# Shaping a minibinder for a LysR family regulator

The surface covered by this binder is a short helix and the loops on either side of it, in a LysR family transcriptional regulator from Gammaproteobacteria. The binder is a 64-residue protein that approaches the site with its second and third helices. All structures here are computed, and every statement about binding is a prediction drawn from a modeled interface, with no measurement behind it.

Target sequence: MSAARRTRPVDLSAWGDEPPRWIRLLAAEVEASNRTEAGKRIGMSRSAVSLALANRYPSPSTGGIEQRVIDALDGRECPAQGKRISAEACHEFRHRPAPTHNPMAMRAWRICQGCPHNPQGGDQ

Starting binder: SLERILSMSPSEFSEEIEAVIFALFDRAEALGSRRLRRIAIRLARDLIAYEPEEARLEARRRAQ

Folding the sequences together gives this model.
């Protein structure tokens, strides 16, 4: 089997030369699987995915589907929370003050201080 | 034909409607028709809204 049959590039020409980052993330997920499975990961239908990639999503704003793509596909493993979280959630968590009155939260906070994603803890 | 449409799986039907939507967008752009573009947008919204309902209908067919 040729490599082209295993990785079929999604045509993003409708977005021009520089498709938005969330579109590139969505396209990569579709190429790794298919439009139906990518939709399942972000909580949208196959048709919503197909129309978004074609730059024809039928809403006045794409903010909702964009956020779903970011939340599902642009994540990082968080050792403090034991799960994959969005970049925004990570930013919020690493900027919280030490929760000294909650032992479980304090353990998570200490883990976050040693995390590669936390420049305040890891570099300071 | 109607027989072909009635025999389609849900995903095949959805793909056929999607192809019509893209054709409508292409024709609207070629003709400069804002009305035809609005028709394409409306159909696209309806297709997206229909797909969760199709899953429920398919589940009911399996129960019969």
């Amino acid at each position: 089997m040729s490599a082209a049959r295993r990785t079929r590039p999604v045509d993003l020409s409708a977005w021009g030369d520089e498709p938005p980052r969330w579109i590139r993330l969505l396209a990569a997920e579709v190429e790794a699987s298919n439009r139906t499975e990518a939709g399942k990961r972000i909580g949208m239908s196959r048709s919503a995915v197909s129309l978004a990639l074609a730059n024809r999503y039928p809403s006045p704003s794409t903010g909702g589907i964009e956020q779903r793509v970011i939340d599902a596909l642009d994540g990082r493993e968080c050792p403090a929370q034991g799960k994959r979280i969005s970049a925004e959630a990570c930013h919020e968590f690493r900027h919280r003050p030490a929760p000294t009155h909650n032992p479980m939260a304090m353990r998570a906070w200490r883990i976050c201080q040693g995390c590669p994603h936390n420049p305040q803890g890891g570099d300071q | 034909s109607l027989e072909r449409i009635l025999s389609m799986s849900p995903s095949e039907f959805s793909e056929e409607i999607e192809a019509v939507i893209f054709a409508l967008f292409d024709r609207a752009e070629a003709l400069g028709s804002r009305r035809l573009r609005r028709i394409a947008i409306r159909l696209a919204r309806d297709l997206i809204a229909y797909e969760p309902e199709e899953a429920r209908l398919e589940a009911r067919r399996r129960a019969q």

The target's helix presents Arg46, Ser47, Ala48, Ser50, Leu51 and Ala54, with Ser45 in the loop before it and Arg56, Tyr57 and Pro58 in the loop after. Each step makes substitutions in the template, meaning the best design so far, and is judged against it. Below, target residues are always identified as such, and all others belong to the binder.

## Step 1: Positions 21 and 29

With Ile21→Ala and Glu29→Pro, predicted affinity falls sharply. Both positions lie in helix 2, where Ile21 grazes the target's Leu51 and Glu29 forms a salt bridge with the target's Arg56. The variant cannot be placed reliably on the target, so its contacts are unknown. Proline removes the charge and tends to disrupt helices, while alanine removes nonpolar bulk, and either could contribute. The starting design remains the template.

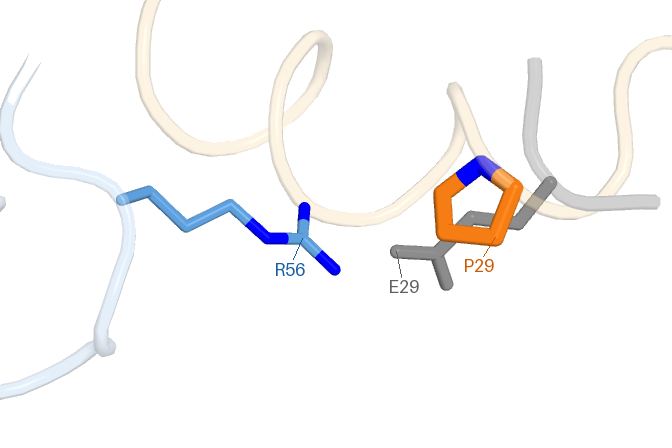
Glu29→Pro near the target's Arg56, with the variant overlaid on the earlier pose, the old side chain gray, the new one orange and target residues blue. Dashes in these pictures mark polar contacts in a single prediction; the description keeps to bonds found in a majority of the models.

## Step 2: Positions 31 and 54

Leu31→Thr in helix 2 and Glu54→Gln in helix 3 together raise predicted affinity. Neither position makes lasting contact with the target before or after, so the contacts do not explain the gain. One change trims a hydrophobic side chain and the other removes a negative charge, but their effects cannot be separated. Both enter the template.

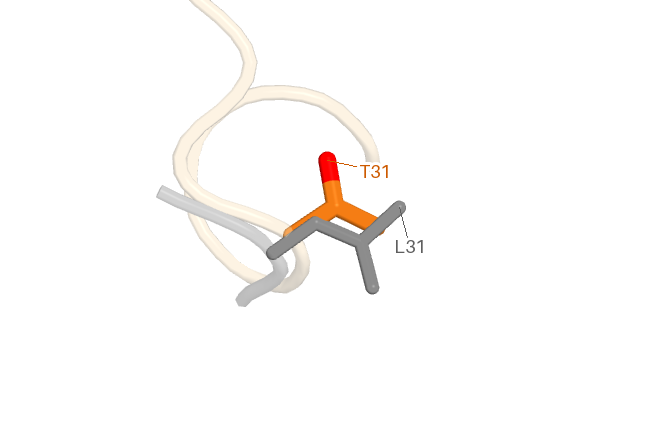
Leu31→Thr, with no target residue near enough to show.

## Step 3: Position 22

Predicted affinity falls with Phe22→Arg. From helix 2, the phenylalanine ring rests against the target's Leu51, Ala54 and Arg56. Arginine gives up that packing and makes a hydrogen bond to the target's Ser50. A flexible, charged side chain is probably a poor cover for this largely nonpolar patch, even with a polar partner available. Phe22 stays.

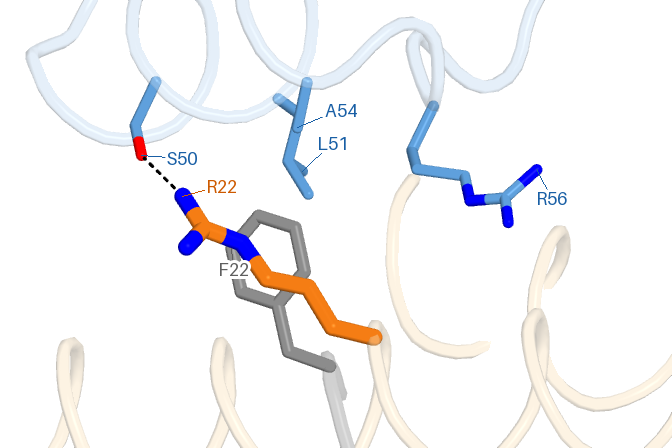
Phe22→Arg among the target's Ser50, Leu51, Ala54 and Arg56.

## Step 4: Positions 6 and 29

Leu6→Ala and Glu29→Asp leave predicted affinity about level. Position 6, in helix 1, has no persistent target contact in either form. Aspartate is one carbon shorter than glutamate but still makes the salt bridge to the target's Arg56, suggesting some freedom in the length of this acid. The template is unchanged.

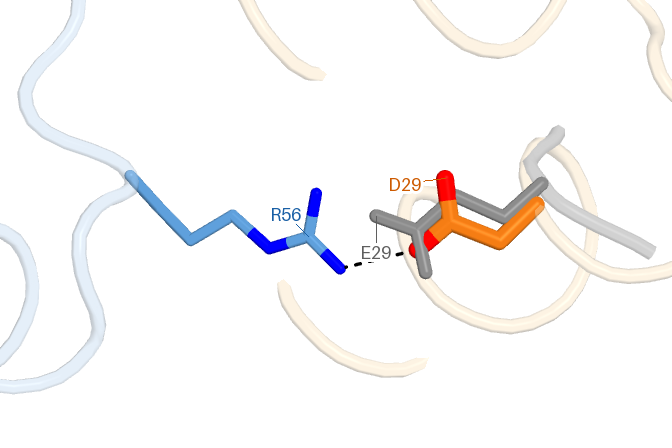
Glu29→Asp beside the target's Arg56.

## Step 5: Positions 45 and 51

When Arg45→Glu and Glu51→Phe are made in helix 3, predicted affinity falls. Arg45 normally lies against the target's Pro58 and hydrogen-bonds to its backbone, whereas Glu45 has no stable contact. A carboxylate cannot replace arginine as a donor to a backbone carbonyl.

Glu51 normally hydrogen-bonds to the target's Ser45 and Ser47. The phenylalanine instead touches the target's Pro60, and the binder sits in a different pose. Losing polar anchors at both ends of the site plausibly explains the shift, though the blame cannot be divided. Neither substitution is kept.

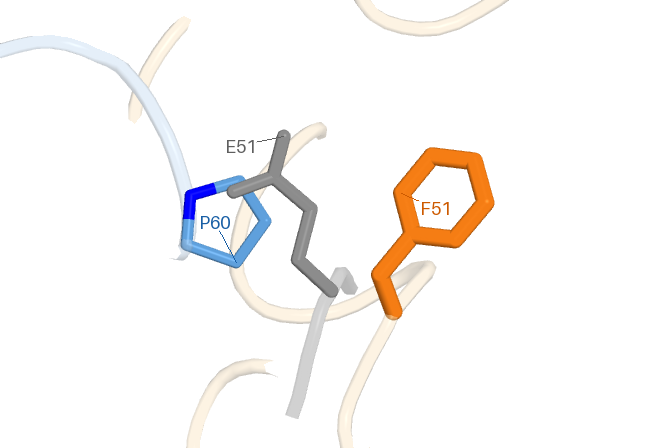
Glu51→Phe and the target's Pro60, with the old binder overlaid on the new pose.

## Step 6: Positions 29 and 44

The pair Glu29→Gln and Ala44→Glu brings a steep fall in predicted affinity, and no dependable pose emerges. In the template, Ala44 of helix 3 fits against the target's Leu51 and Pro58. Glutamate would push a larger, charged group into that nonpolar contact, while glutamine at 29 lacks the charge to pair with the target's Arg56. Either may be harmful, and both are discarded.

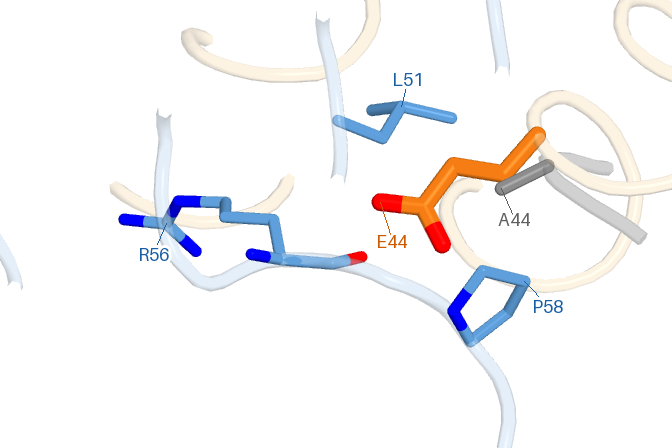
Ala44→Glu, shown with the target's Leu51, Arg56 and Pro58.

## Step 7: Position 22

Phe22→Val lowers predicted affinity. Valine only brushes the target's Ala54 and Arg56 and no longer packs against the target's Leu51. New contacts appear elsewhere without making up the loss: Ile48 meets the target's Ser47, Pro52 meets the target's Ser45, and Glu51 forms a salt bridge with the target's Arg46.

Read alongside step 3, this suggests that position 22 needs both nonpolar character and enough breadth to span the patch. The template keeps its phenylalanine.

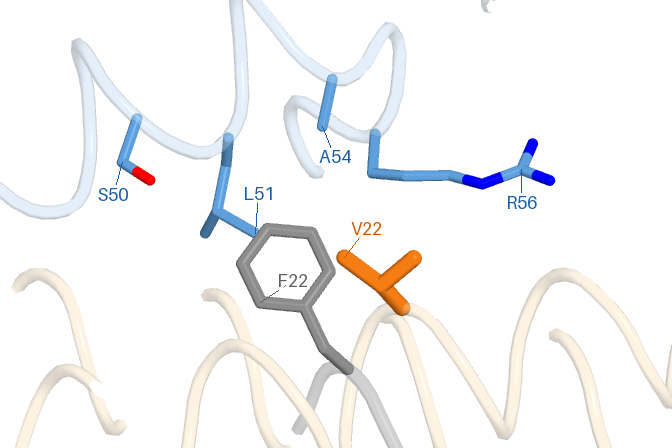
Phe22→Val facing the target's Ser50, Leu51, Ala54 and Arg56.

## Step 8: Positions 29 and 51

Predicted affinity falls for Glu29→Asp combined with Glu51→Tyr. Asp29 again holds the salt bridge to the target's Arg56, although the binder's Arg37 now comes close to that same positive charge. Tyr51 still leans on the target's Ser45 but loses glutamate's hydrogen bonds to the target's Ser45 and Ser47.

Since Asp29 is tolerated in step 4, tyrosine is the likelier cause. A carboxylate can accept hydrogen bonds from two neighboring serines more readily than a bulky ring with one hydroxyl. The template stands.

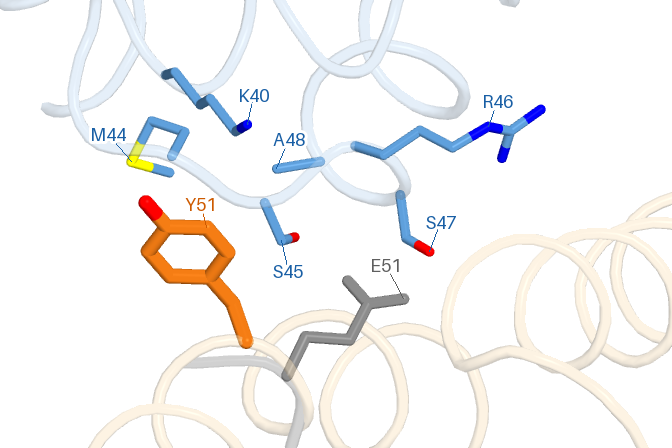
Glu51→Tyr near the target's Lys40, Met44, Ser45, Arg46, Ser47 and Ala48.

## Step 9: Positions 14 and 17

With Ser14→Gly and Ile17→Met, both in helix 2, predicted affinity rises. Ser14 hydrogen-bonds to the target's Ser47 in the starting design, but in the current template it only skims the target's Arg46 and Ser47. Glycine retains a faint touch on the latter, and position 17 has no regular contact as either residue.

The new contacts come from helix 3. Glu53 packs against the target's Ser45, and Gln54 reaches the target's Met44 and hydrogen-bonds to the backbone of the target's Gly43. The substitutions may let the binder settle a little differently, but neither can be credited alone. Both are carried forward.

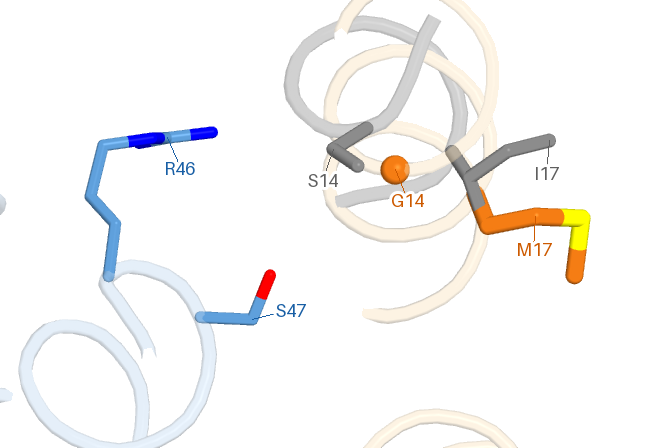
Ser14→Gly and Ile17→Met, with the target's Arg46 and Ser47.

## Step 10: Position 25

Phe25→Trp sends predicted affinity down sharply. Both rings pack from helix 2 against the target's Arg56, a natural pairing because aromatic faces interact well with arginine. In the variant, Phe22 loses a contact with the target's Ser50, while Glu51 regains its hydrogen bond to the target's Ser47.

These modest changes do not account for so large a fall. The bigger ring may disturb the seating of helix 2, but that is an inference. Phe25 is retained.

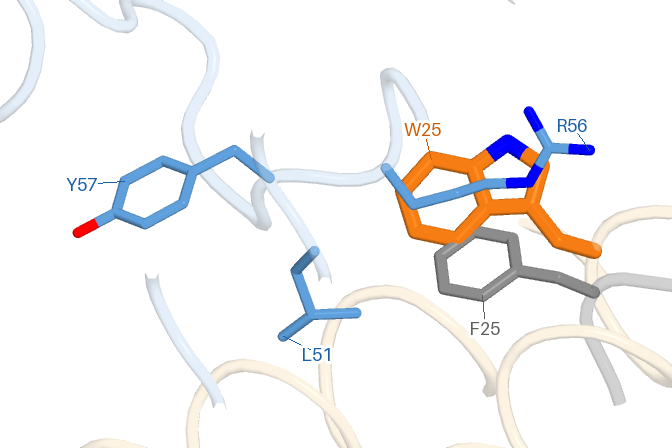
Phe25→Trp alongside the target's Leu51, Arg56 and Tyr57.

## Step 11: Position 52

Predicted affinity rises with Pro52→Arg in helix 3. Neither residue contacts the target consistently. Next door, Glu51 recovers its hydrogen bond to the target's Ser47, while the contacts that Glu53 and Gln54 acquired in step 9 disappear.

Replacing proline restores a backbone NH and may let the helix position Glu51 better. The recovered bond is unlikely to be the whole explanation, since it also appears in step 10. Arg52 joins the template.

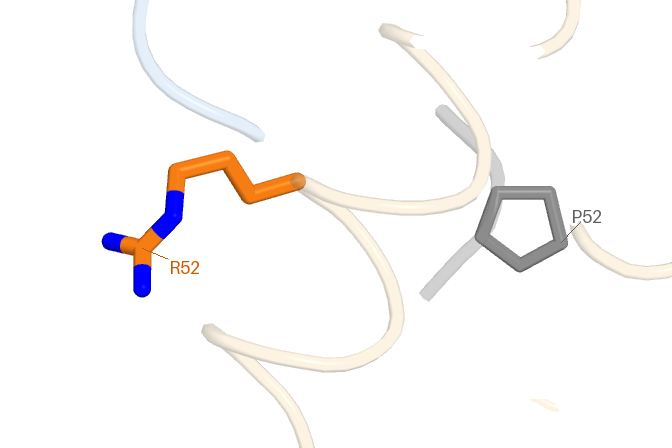
Pro52→Arg, with the old binder overlaid on the new pose and no target residue within range.

## Step 12: Position 30

Ala30→Arg makes little difference to predicted affinity. Although it follows Glu29 in helix 2, position 30 does not engage the target with either side chain. Adjacent helix residues point about 100 degrees apart, which probably keeps the added charge clear of the target's Arg56. The substitution is not adopted.

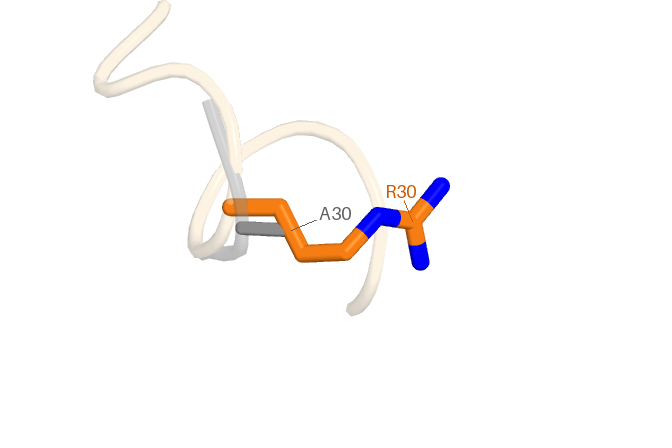
Ala30→Arg, with no target residue close enough to appear.

## Step 13: Positions 25 and 44

Under Phe25→Glu and Ala44→Ile, predicted affinity falls a long way, and the variant has no trustworthy pose. The first change removes the ring that lies on the target's Arg56. The second puts a branched side chain where alanine meets the target's Leu51 and Pro58.

Isoleucine here and glutamate in step 6 are both larger than alanine, so crowding could explain both results. Each comes with another interface substitution, however, leaving that idea unproven. The template is kept.

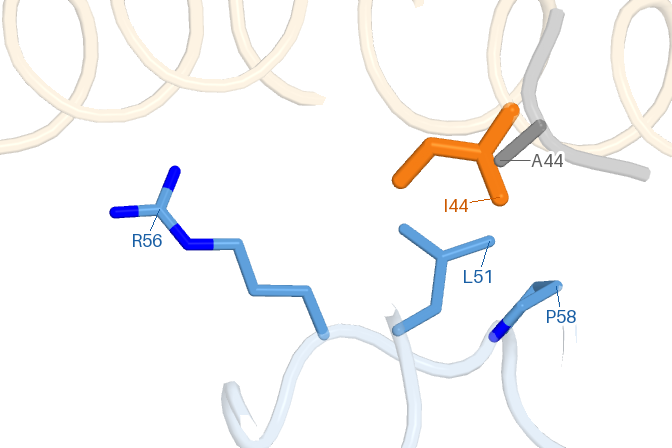
Ala44→Ile, shown with the target's Leu51, Arg56 and Pro58.

## Step 14: Positions 7 and 11

Predicted affinity holds roughly steady with Ser7→Gly in helix 1 and Ser11→Glu in helix 2. Neither site has a sustained target contact before or after, which is consistent with the tolerance for added flexibility and charge. Neither change is carried forward.

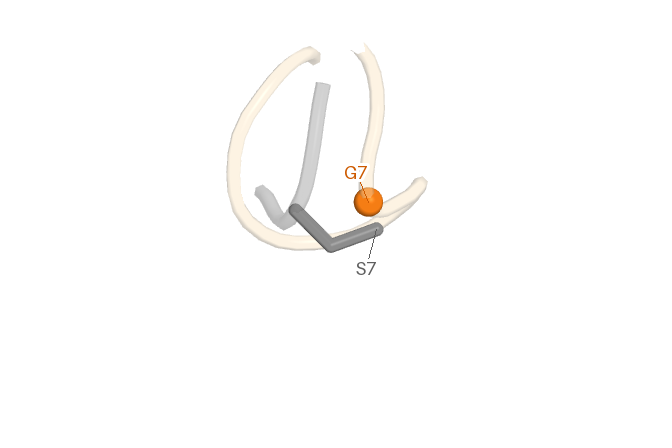
Ser7→Gly, too far from the target for any of its residues to be drawn.

## Step 15: Positions 7 and 29

Combining Ser7→Gly with Glu29→Arg lowers predicted affinity. Position 7 still makes no firm contact. At 29, the salt bridge gives way to a positive charge close to the target's Arg56, and Asp26, which also pairs with that arginine in the template, loses its bridge too.

Because Gly7 is tolerated in step 14, the charge reversal is the probable cause. The template stays as it is.

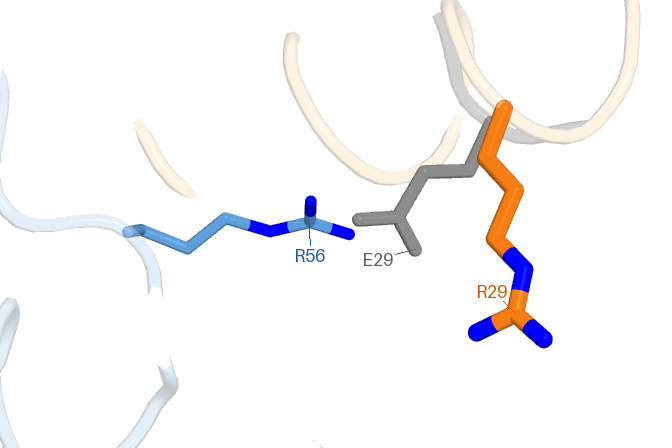
Glu29→Arg next to the target's Arg56.

## Step 16: Positions 25 and 29

Phe25→Glu together with Glu29→Arg produces a large fall in predicted affinity. Glu25 touches the target's Arg56 without forming a salt bridge, and Arg29 again places like charges together. Phe22 loses its contact with the target's Ser50, while Glu15 gains one with the target's Arg46.

The fall exceeds that of step 15, suggesting that removing the ring carries its own cost. An acid at 25 does not appear to stand in for the one at 29. Both substitutions are dropped.

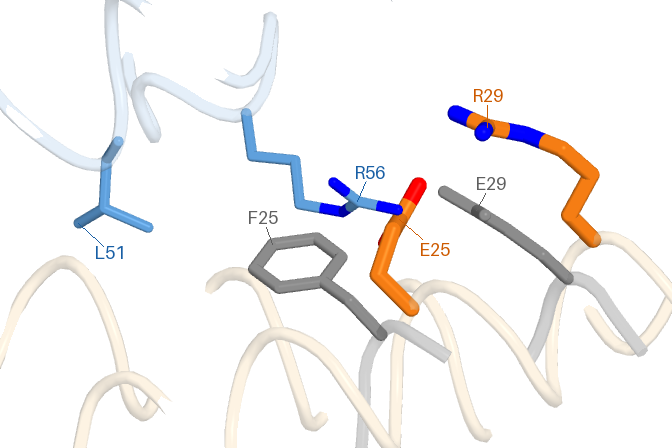
Phe25→Glu and Glu29→Arg, with the target's Leu51 and Arg56.

## Step 17: Positions 5 and 7

After Ile5→Leu and Ser7→Gly, predicted affinity is essentially unchanged. Both sit in helix 1 and make no lasting target contact in either design, in keeping with this helix having no direct role at the interface. The template is retained.

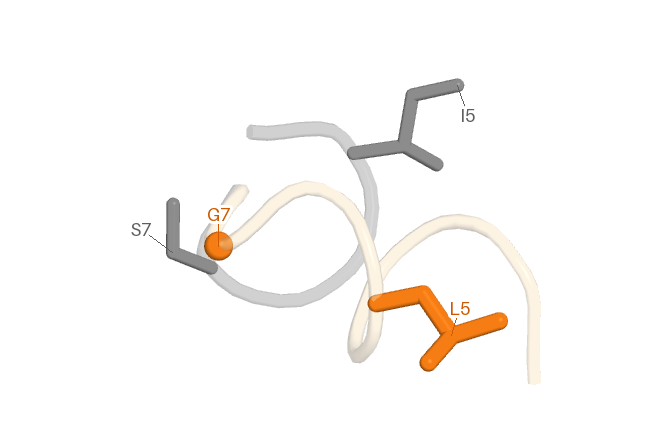
Ile5→Leu and Ser7→Gly, with the old binder overlaid on the new pose and no target residue nearby.

## The final design

The best design overall is the template from step 11, carrying Ser14→Gly, Ile17→Met, Leu31→Thr, Pro52→Arg and Glu54→Gln. Its interface is modeled with confidence, and its predicted affinity is far above that of the starting binder.

Final binder: SLERILSMSPSEFGEEMEAVIFALFDRAEATGSRRLRRIAIRLARDLIAYEREQARLEARRRAQ

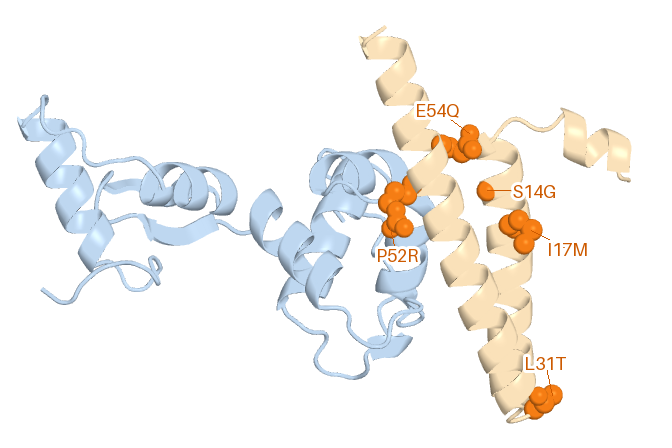
The final complex, with the target pale blue, the binder pale orange and side chains that differ from the start as orange spheres.

## What this target wants from a binder

The predictions favor a nonpolar center with polar anchors around it. Phe22 supplies a broad ring over the target's Ser50, Leu51, Ala54 and Arg56. Ile41, Ala44 and Ile48 gather around the target's Pro58, with the last two also covering the target's Leu51. Ile48 additionally meets the target's Ala48 and Tyr57, and Leu47 rests on the target's Ser47. Keeping position 44 small looks prudent, though it is never varied alone.

At one edge, the target's Arg56 is best served in these models by phenylalanine at 25 and acids at 26 and 29, with either glutamate or aspartate tolerated at 29. Nearby, Arg45 hydrogen-bonds to the backbone of the target's Pro58. At the other edge, Glu51 accepts hydrogen bonds from the target's Ser45 and Ser47, while Glu18 pairs with the target's Arg46 and bonds to the target's Ser47 and Ser50. Positions 18, 26, 41, 47 and 48 are never substituted, so their roles rest on modeled contacts alone.

The predictions disfavor a small or charged residue at 22, tryptophan or glutamate at 25, a positive charge at 29 and, on evidence from paired substitutions, aromatic rings at 51. The gains in predicted affinity all come from positions with little or no direct target contact, so the favored approach is to preserve the contacting side chains and refine the helices that hold them.